# Side-chain replacements in a nanobody against a putative serine hydrolase

The target was a putative serine hydrolase from the FCB group.

Target sequence: MQRITLPRTTQAASARPAPSASAAAGTSPTMVFLHESLGCIETWREFPAFLAEAAGLDAIVYDRLGYGLSAPMPDTPRGLDYLHIEAERLFRLLDILGIGEVVLFGHSDGGSIALLAAAMQPQRVRAVITEGAHVFVEEETLEGVRIAQALMAKTDLPVRLARYHGDKVARLTAAWIDTWLSPGFRDWNIETSLRAARCPALIIQGEADEYGTPAQVEAIVKGWGGTAEALLLPGARHTPHREATKAVMAATTAFLATALA

Starting nanobody, numbered sequentially along the chain: QVKLQQSGGGLVQPGGSLRLSCAASESLFSFYFMGWYRQAPGNQRELVATISRTGRTYYADSVKGRFTISRDNAKNTVYLQMNNLEPGDTAVYYCNLEESVGSIILKSYWGQGTQVTVSS

A model of the two together, with the target as the first chain:
């Protein structure tokens, strides 16, 4: 499993030829883990290594730009397309690394990135697994973000996050909170984009998820261009891979055995 | 540090009702995810019911239709109304308050436990 951090400039390695999907044909796909809005490589704990081993796949985990040990976010404010921009950055990273085909495992907004990536380059994504992914904003989503905003002001949450993100905490948390609470983002919706996806998808959500309802899962499954299956986990909240690890591992490995056959 | 004070348990006949209460000392009560768990002798602690910050509820299959979780943010209290009690509901009941953001758990607190006994 490779652990990747991003420099401020992600220009292509001009001294290396870009890999092609056809050049990677006949190899197993690489599993890529996409962290949540406050996450990084370290917040996954052991889960990526356990899943990659169980699936028999090479894997990468990376800190998205602005997170963990990666460079700070660009000065450009986030817009309605910021998750598309994250998917484009993923593909640039894969090109630099010489990786052709992938399986994406995305958590929360990392799940939204995974869904978009599969729709944007369907020939490159062999399967998608998501946990607590969003395709539109709900009142539950807004309440969860408002609580996070209050906790940033009233608790040691900034100090705890600094263990992972260093001095980037204020910027990454403001980018998340200000974007999702903005009136312009209230109407954000990527459901129609999902029709372009062709790969199988496993859409996982905790039934007690505090950031979204099962309506997210229903919308993803209905709008997905390939085959999609839902897994609603009783009693799990927003982080099923920690809260119901055995169930997530069993479902994901069974799904991949079929999807990659 | 949050203190949780439970009350309302006891002995009841099958078909009876009890209401459990869990009062918190914390002024940030409305920010907590809340749940009730139970543990019978020799068994693992199991989830019974949860209530989100926005009032969405979840119930274990074994208690659906019989138990109701609710919260009163003005009184810093979470409740479990238990109707049509069965001998299989006999357990120590624990309330849980948890504060988390994404994958980061900030605080998790447990009540002292309340015995519920349903005797035939």
């Amino acid at each position: 499993m490779q652990r990747i951090t991003l420099p401020r400039t992600t220009q292509a390695a001009s001294a290396r030829p870009a890999p092609s999907a056809s050049a990677a044909a006949g190899t197993s796909p690489t599993m890529v883990f996409l962290h949540e809005s406050l996450g990084c490589i370290e917040t996954w704990r052991e889960f990526p290594a356990f899943l990659a081993e169980a699936a028999g796949l090479d894997a990468i985990v990376y800190d998205r730009l602005g997170y963990g040990l990666s460079a700070p976010m660009p000065d450009t404010p986030r817009g309605l397309d910021y998750l598309h921009i994250e998917a484009e950055r993923l593909f640039r990273l894969l090109d630099i690394l010489g990786i052709g085909e992938v399986v994406l495992f995305g958590h929360s907004d990392g799940g939204s990135i995974a869904l978009l990536a599969a729709a944007m380059q369907p020939q490159r994504v062999r399967a998608v697994i998501t946990e607590g992914a969003h395709v539109f904003v709900e009142e539950e989503t807004l309440e969860g973000v408002r609580i996070a905003q209050a906790l940033m002001a009233k608790t040691d949450l900034p100090v705890r996050l600094a263990r992972y993100h260093g001095d980037k905490v204020a910027r990454l948390t403001a980018a998340w909170i200000d974007t999702w609470l903005s009136p312009g983002f209230r109407d954000w919706n990527i459901e129609t984009s999902l029709r372009a996806a062709r790969c199988p998808a496993l859409i996982i959500q905790g039934e007690a998820d505090e950031y979204g309802t099962p309506a997210q899962v229903e919308a993803i499954v209905k709008g997905w261009g390939g085959t999609a299956e839902a897994l609603l986990l009783p009693g799990a909240r927003h982080t099923p891979h920690r809260e119901a690890t055995k169930a997530v591992m069993a479902a994901t490995t069974a799904f991949l055995a079929t999807a990659l056959a | 540090q949050v203190k949780l004070q439970q009350s309302g348990g006891g002995l009841v006949q099958p078909g009876g009702s009890l209401r459990l209460s869990c009062a918190a000392s914390e002024s940030l009560f409305s920010f907590y995810f809340m749940g009730w768990y139970r543990q019978a002798p020799g068994n693992q602690r199991e989830l019974v019911a949860t209530i989100s910050r926005t009032g969405r509820t979840y119930y274990a299959d074994s208690v659906k239709g019989r138990f109701t979780i609710s919260r009163d943010n003005a009184k810093n209290t979470v409740y479990l109304q238990m109707n049509n009690l069965e001998p299989g509901d006999t357990a120590v009941y624990y309330c849980n308050l948890e504060e988390s953001v994404g994958s980061i758990i900030l605080k998790s607190y447990w009540g002292q436990g309340t015995q519920v006994t349903v005797s035939s």

All structures and binding outcomes were computed rather than measured.

## Tyr58Leu/Ile104Phe/Ile105Trp

The Tyr58Leu/Ile104Phe/Ile105Trp candidate was predicted to bind far less strongly than the baseline, initially the starting nanobody. In CDR2, Tyr58 had rested against target Glu207, Pro234 and Gly235. In CDR3, Ile104 had met target Tyr164, while Ile105 was peripheral. No reliable pose emerged to explain the loss, and the baseline stood.

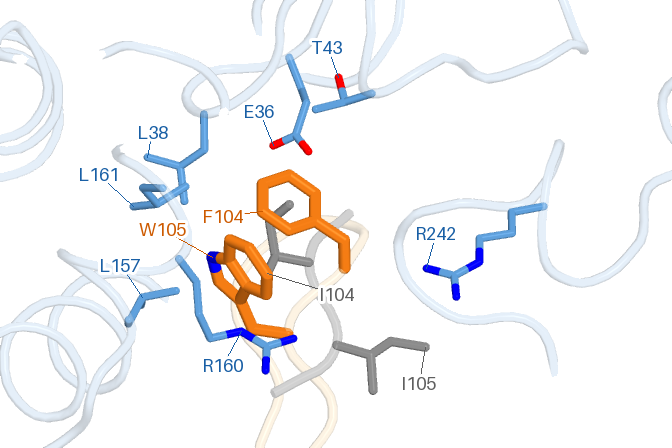
Ile104Phe/Ile105Trp near target Leu157, Arg160 and Leu161, with old side chains gray, new ones orange and target residues blue. Dashes in these pictures mark polar contacts in a single prediction; only those that persist from model to model count as bonds in the text.

## Phe31Met/Val101Thr/Ile105Trp

Against the baseline, Phe31Met/Val101Thr/Ile105Trp lost on predicted affinity and was dropped. Phe31 in CDR1 had covered target Ile147 and Ala150, and Val101 in CDR3 had sat among target Leu38, Ala148, Leu157 and Trp176. A threonine hydroxyl may suit such nonpolar surroundings poorly, but the pose was too uncertain to tell.

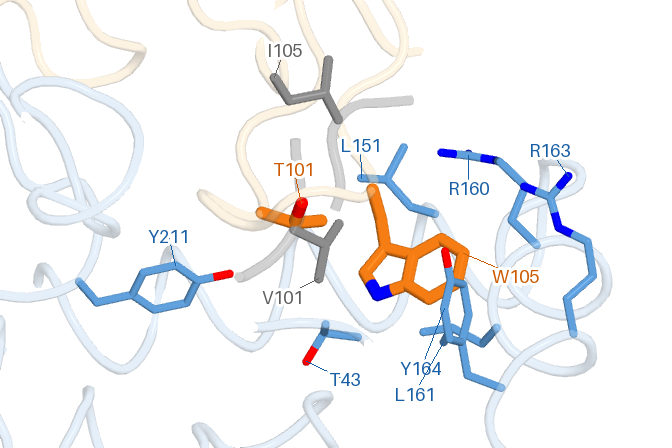
Val101Thr/Ile105Trp near target Leu151, Arg160 and Tyr211.

## Leu106Trp

The binder was altered by Leu106Trp, which loosened its modelled grip. Leu106 in CDR3 had lain against target Leu157 and Arg160. The larger indole may not have fitted there, although the candidate could not be placed reliably. Leucine was kept.

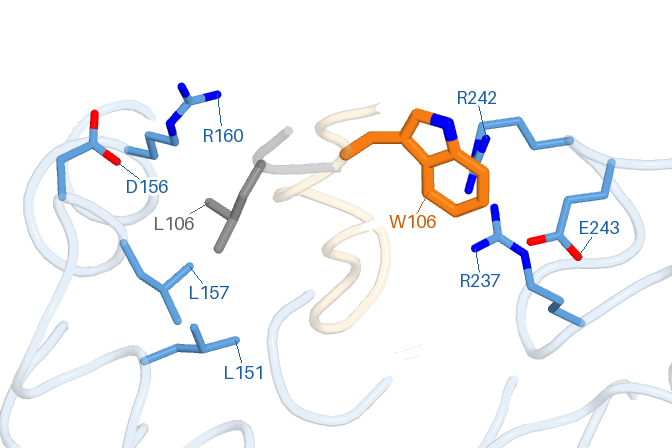
Leu106Trp, laid onto the earlier design's pose, near target Leu157 and Arg160.

## Phe31Tyr/Ser52Leu

For the binder carrying Phe31Tyr/Ser52Leu, predicted association was favored over the baseline. Tyr31 retained the ring's contacts with target Ile147 and Ala150, reached Leu151 and hydrogen-bonded to Lys154. In CDR2, Leu52 met target Ala208, where serine had made no lasting contact. Either the added hydroxyl or the added nonpolar surface could have helped, and both replacements entered the baseline.

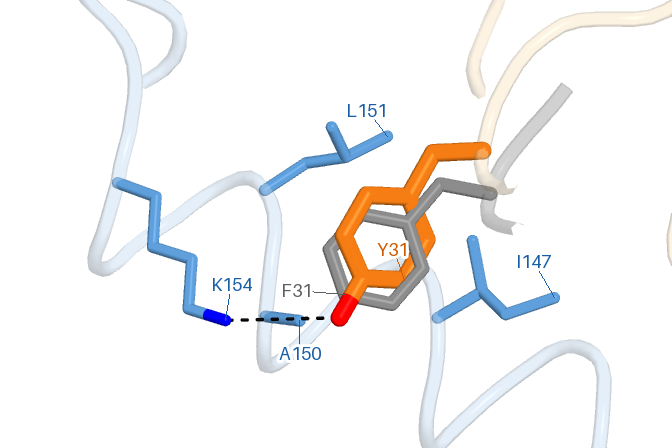
Phe31Tyr beside target Ile147, Ala150, Leu151 and Lys154.

## Thr54Leu/Ser100Arg/Gly102Met

Thr54Leu/Ser100Arg/Gly102Met was expected to improve binding and became the baseline. Leu54 in CDR2 extended threonine's contact with target Glu143 to Glu139 and Glu140. In CDR3, Arg100 formed a salt bridge with target Glu243, despite approaching the like-charged Arg237.

Gly102 had offered only a backbone hydrogen bond to target Thr239. Met102 bonded through its backbone to target Tyr211 instead and nestled among Glu36, Leu38, Trp176, Tyr211 and His238. Together, these gains apparently outweighed losses that included the salt bridge from binder Glu98 to target Arg237.

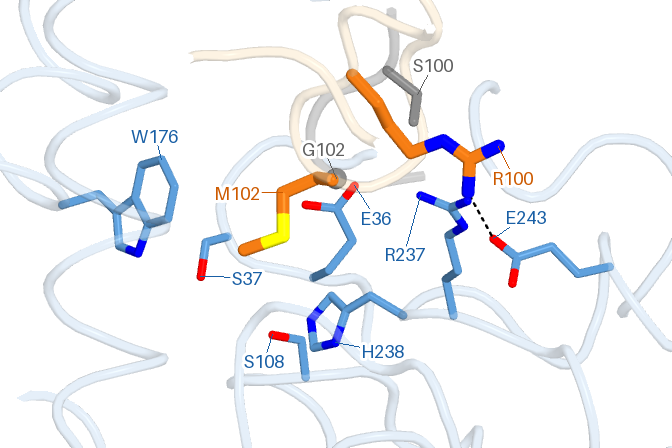
Gly102Met/Ser100Arg near target Glu36, Trp176, Arg237, His238 and Glu243.

## Arg53Phe/Arg56Val

Per the model, binding after Arg53Phe/Arg56Val moved downward, so neither CDR2 replacement was kept. Phe53 preserved arginine's contacts with target Glu143 and Ile147 and added Gly144 and Glu210. Val56, however, lost the hydrogen bond to the target's Asp209 backbone and the contact with Thr213. Removing a long hydrogen-bond donor from this acidic region was a plausible cause, though not tested alone.

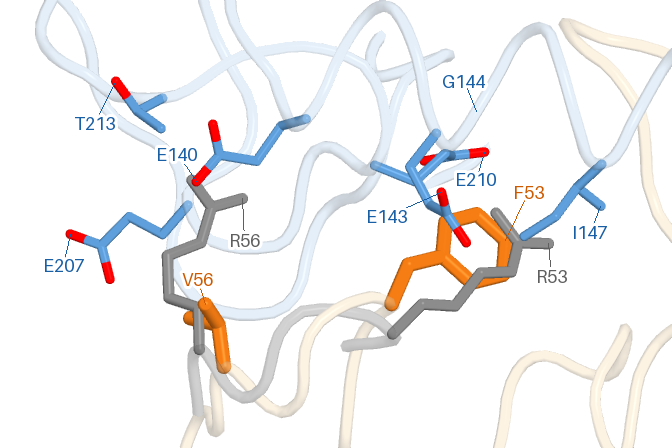
Arg53Phe/Arg56Val near target Glu143, Ile147, Glu210 and Thr213.

## Leu54Asn/Ile105Arg

The Leu54Asn/Ile105Arg candidate seemed, in the model, to bind less strongly than the baseline and was discarded. Asn54 only grazed the target glutamates that leucine had covered, while Arg105 merely preserved a backbone hydrogen bond to target Arg160. The binder's Arg100 salt bridge and Met102 backbone bond also disappeared. Leucine may have been useful for covering the glutamates' methylene groups.

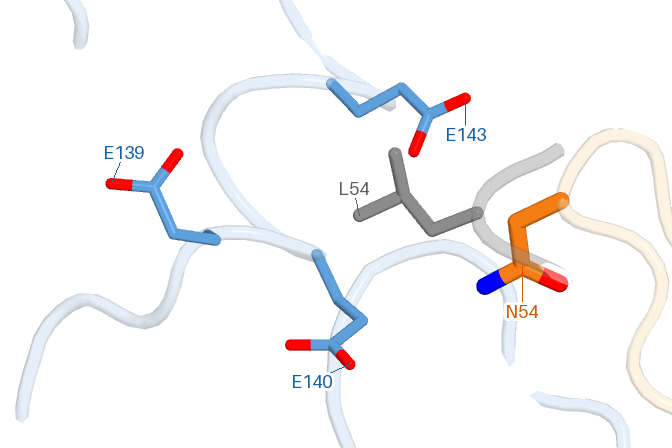
Leu54Asn beside target Glu139, Glu140 and Glu143.

## Tyr31His/Tyr58Leu/Ile105Trp

Tyr31His/Tyr58Leu/Ile105Trp roughly tied on predicted affinity, leaving the baseline unchanged. His31 touched only target Ile147 and lost the Lys154 hydrogen bond. Leu58 met target Glu207 and Ala208 but gave up Pro234 and Gly235. Meanwhile, Trp105 spread over target Leu151, Thr155, Leu157 and Arg160 and hydrogen-bonded to Asp156, possibly offsetting those losses. Thus Leu58 and Trp105, both present in the first candidate, were tolerated in this setting.

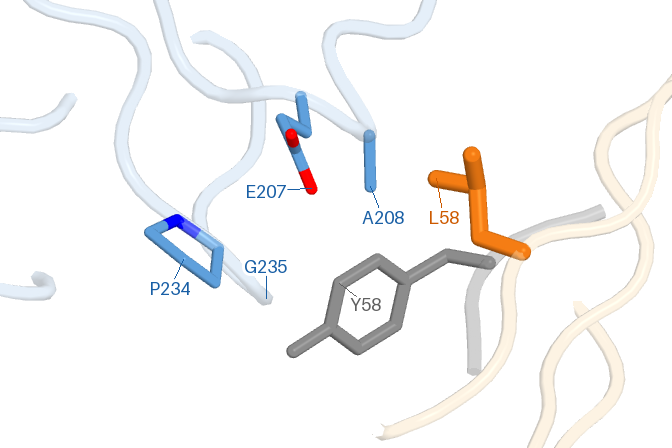
Tyr58Leu beside target Glu207, Ala208, Pro234 and Gly235.

## Phe33Val

Phe33Val tightened the binder's predicted grip and was carried forward. This CDR1 position switched its contact from target Glu210 to Arg237. Binder Arg53 now reached Glu210, though it also neared Arg237, and binder Ser103 regained a backbone hydrogen bond to target Glu36. As the only replacement, valine accounted for the gain, perhaps by giving neighboring side chains room to settle.

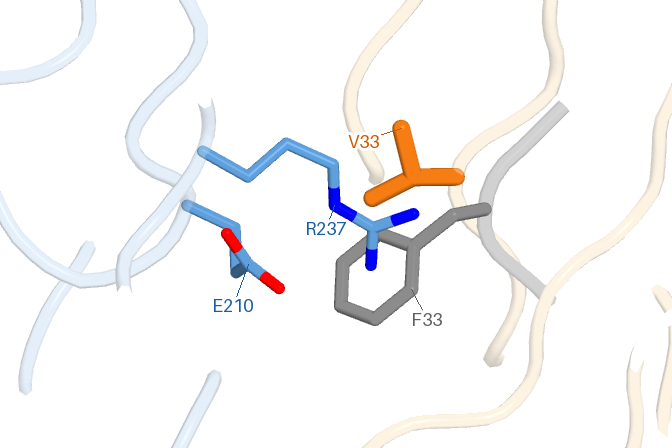
Phe33Val near target Glu210 and Arg237.

## Leu28Ile/Val101Ile

With Leu28Ile/Val101Ile, computed association was disfavored, and the baseline was retained. Ile28 in CDR1 lost leucine's already faint contacts. Ile101 added target Tyr211 to valine's Ala148 and Leu157 contacts, but binder Met102 lost target His238. The extra carbon may have displaced this neighbor, although Ile28 could also have contributed.

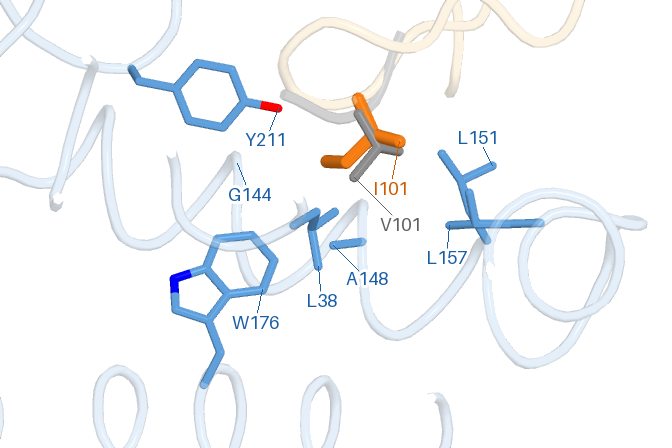
Val101Ile among target Ala148, Leu157 and Tyr211.

## Tyr58Asp/Met102Asn

Tyr58Asp/Met102Asn was expected to weaken binding greatly and was rejected. Asp58 hydrogen-bonded to the target's Gly235 backbone but lost the ring's packing and brought negative charge close to Glu207. Asn102 hydrogen-bonded to target Glu36 and Tyr211 and kept methionine's contacts except His238. The new bonds apparently could not offset charge repulsion and the burial of a polar amide.

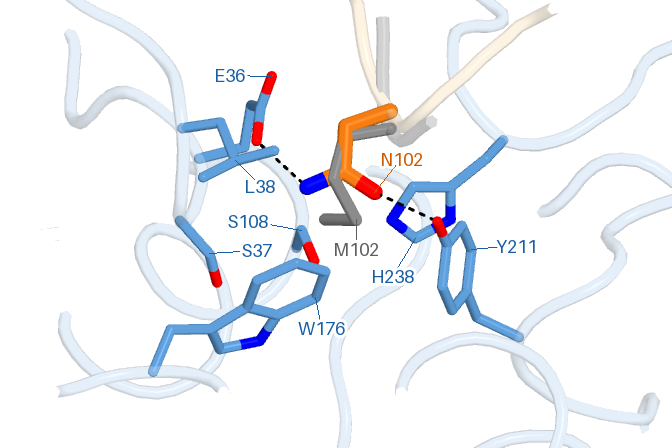
Met102Asn among target Glu36, Leu38, Trp176, Tyr211 and His238.

## Val101Trp

Modelled binding fell after Val101Trp, so valine stayed. The indole added contacts with target Leu38 and Trp176, but binder Met102 lost His238 and switched its backbone bond from target Tyr211 to Thr239. As with isoleucine, enlarging position 101 appeared to disturb the adjacent methionine.

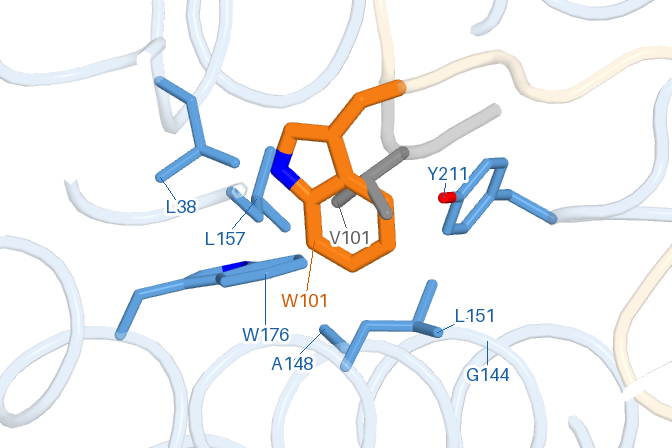
Val101Trp among target Leu38, Ala148, Leu157 and Trp176.

## Tyr58Leu/Glu98Lys/Glu99Asp

The Tyr58Leu/Glu98Lys/Glu99Asp candidate was predicted to bind far less strongly than the baseline and was set aside. Leu58 again gave up target Pro234 and Gly235. In CDR3, Lys98 abolished the salt bridge that glutamate had by then regained with target Arg237, while Asp99, like its predecessor, only brushed target Leu151. Since Leu58 had appeared in a tie, charge reversal was a likely contributor, though not isolated.

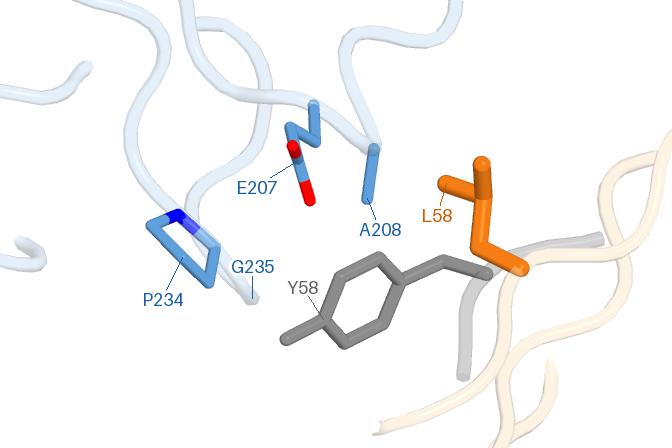
Tyr58Leu near target Glu207, Ala208, Pro234 and Gly235.

## Tyr31Asp/Leu52Asn

Tyr31Asp/Leu52Asn lost heavily on predicted affinity and was not adopted. Asp31 surrendered the packing against target Ile147, Ala150 and Leu151 and scarcely reached Lys154. Asn52 exchanged contacts with target Ala208 and Glu210 for a hydrogen bond to Glu143. These small polar groups probably could not replace the lost nonpolar surface.

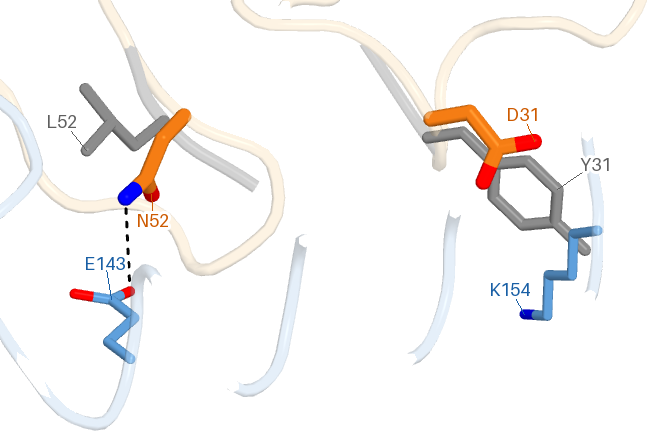
Tyr31Asp/Leu52Asn near target Glu143 and Lys154, with the old binder laid onto the new pose.

## Leu28Phe/Met102Ser

Leu28Phe/Met102Ser loosened the modelled grip, and the baseline held. Phe28 remained peripheral, near target Lys154. Ser102 kept the backbone bond to target Tyr211 and hydrogen-bonded to Glu36, but lost methionine's packing. Together with the asparagine result, this suggested that filling the pocket mattered more than hydrogen bonding within it.

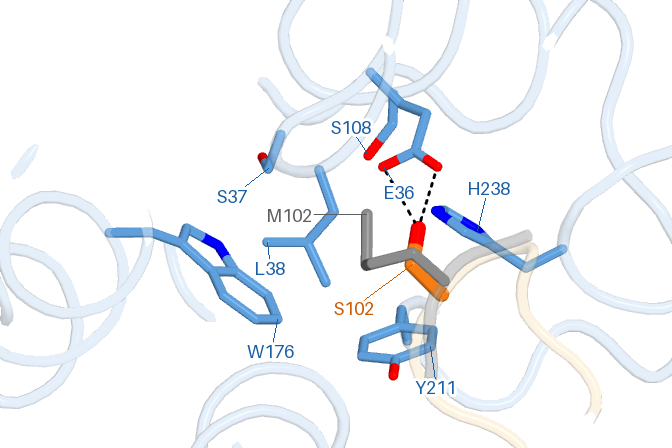
Met102Ser near target Glu36, Leu38, Trp176, Tyr211 and His238.

## Arg53Ser/Glu99Leu

For Arg53Ser/Glu99Leu, predicted association was favored over the baseline, and both replacements were kept. Ser53 gave up packing against target Ile147 and Glu210 but removed a positive charge near Arg237. Leu99 settled against target Leu151, which glutamate had only brushed. Binder Arg56 gained a salt bridge with target Glu140, while binder Tyr31 traded its Lys154 hydrogen bond for packing. Reduced repulsion and a better nonpolar match could each have contributed.

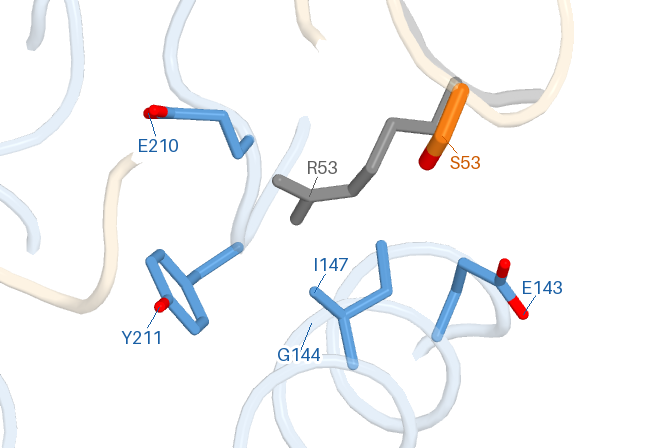
Arg53Ser near target Glu143, Ile147 and Glu210.

## Phe31Tyr/Phe33Val/Ser52Leu/Arg53Ser/Thr54Leu/Glu99Leu/Ser100Arg/Gly102Met

The best design combined these replacements. It had a confidently modelled interface and was predicted to bind far more strongly than the starting nanobody.

Final sequence: QVKLQQSGGGLVQPGGSLRLSCAASESLFSYYVMGWYRQAPGNQRELVATILSLGRTYYADSVKGRFTISRDNAKNTVYLQMNNLEPGDTAVYYCNLELRVMSIILKSYWGQGTQVTVSS

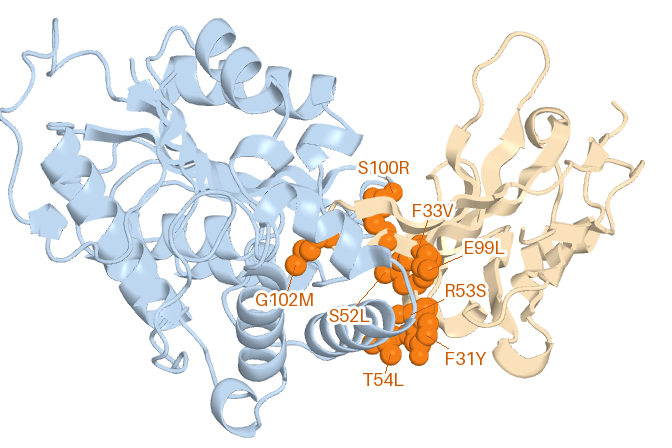
The final complex, with the target pale blue, the binder pale orange and side chains that differ from the start as orange spheres.

## What the predictions favored

The predictions favored a largely nonpolar CDR3, with Met102 filling the target pocket around Leu38, Trp176, Tyr211 and His238, a compact Val101 beside it, and Leu99 and Leu106 against target Leu151. In CDR1, they favored Tyr31 across the target's Ile147 to Lys154 surface and valine over phenylalanine at 33. In CDR2, the best design used leucines at 52 and 54, a small uncharged residue at 53, and Tyr58 against target Pro234 and Gly235.

Favored charges had specific partners: binder Arg56 with target Glu140 and nearby backbone groups, binder Glu98 with target Arg237, and binder Arg100 with target Glu243.

The predictions argued most directly against tryptophan at binder positions 101 and 106. Evidence from combined replacements also weighed against small polar residues at 52, 54 and 102, aspartate at 31 or 58, valine at 56 and lysine at 98.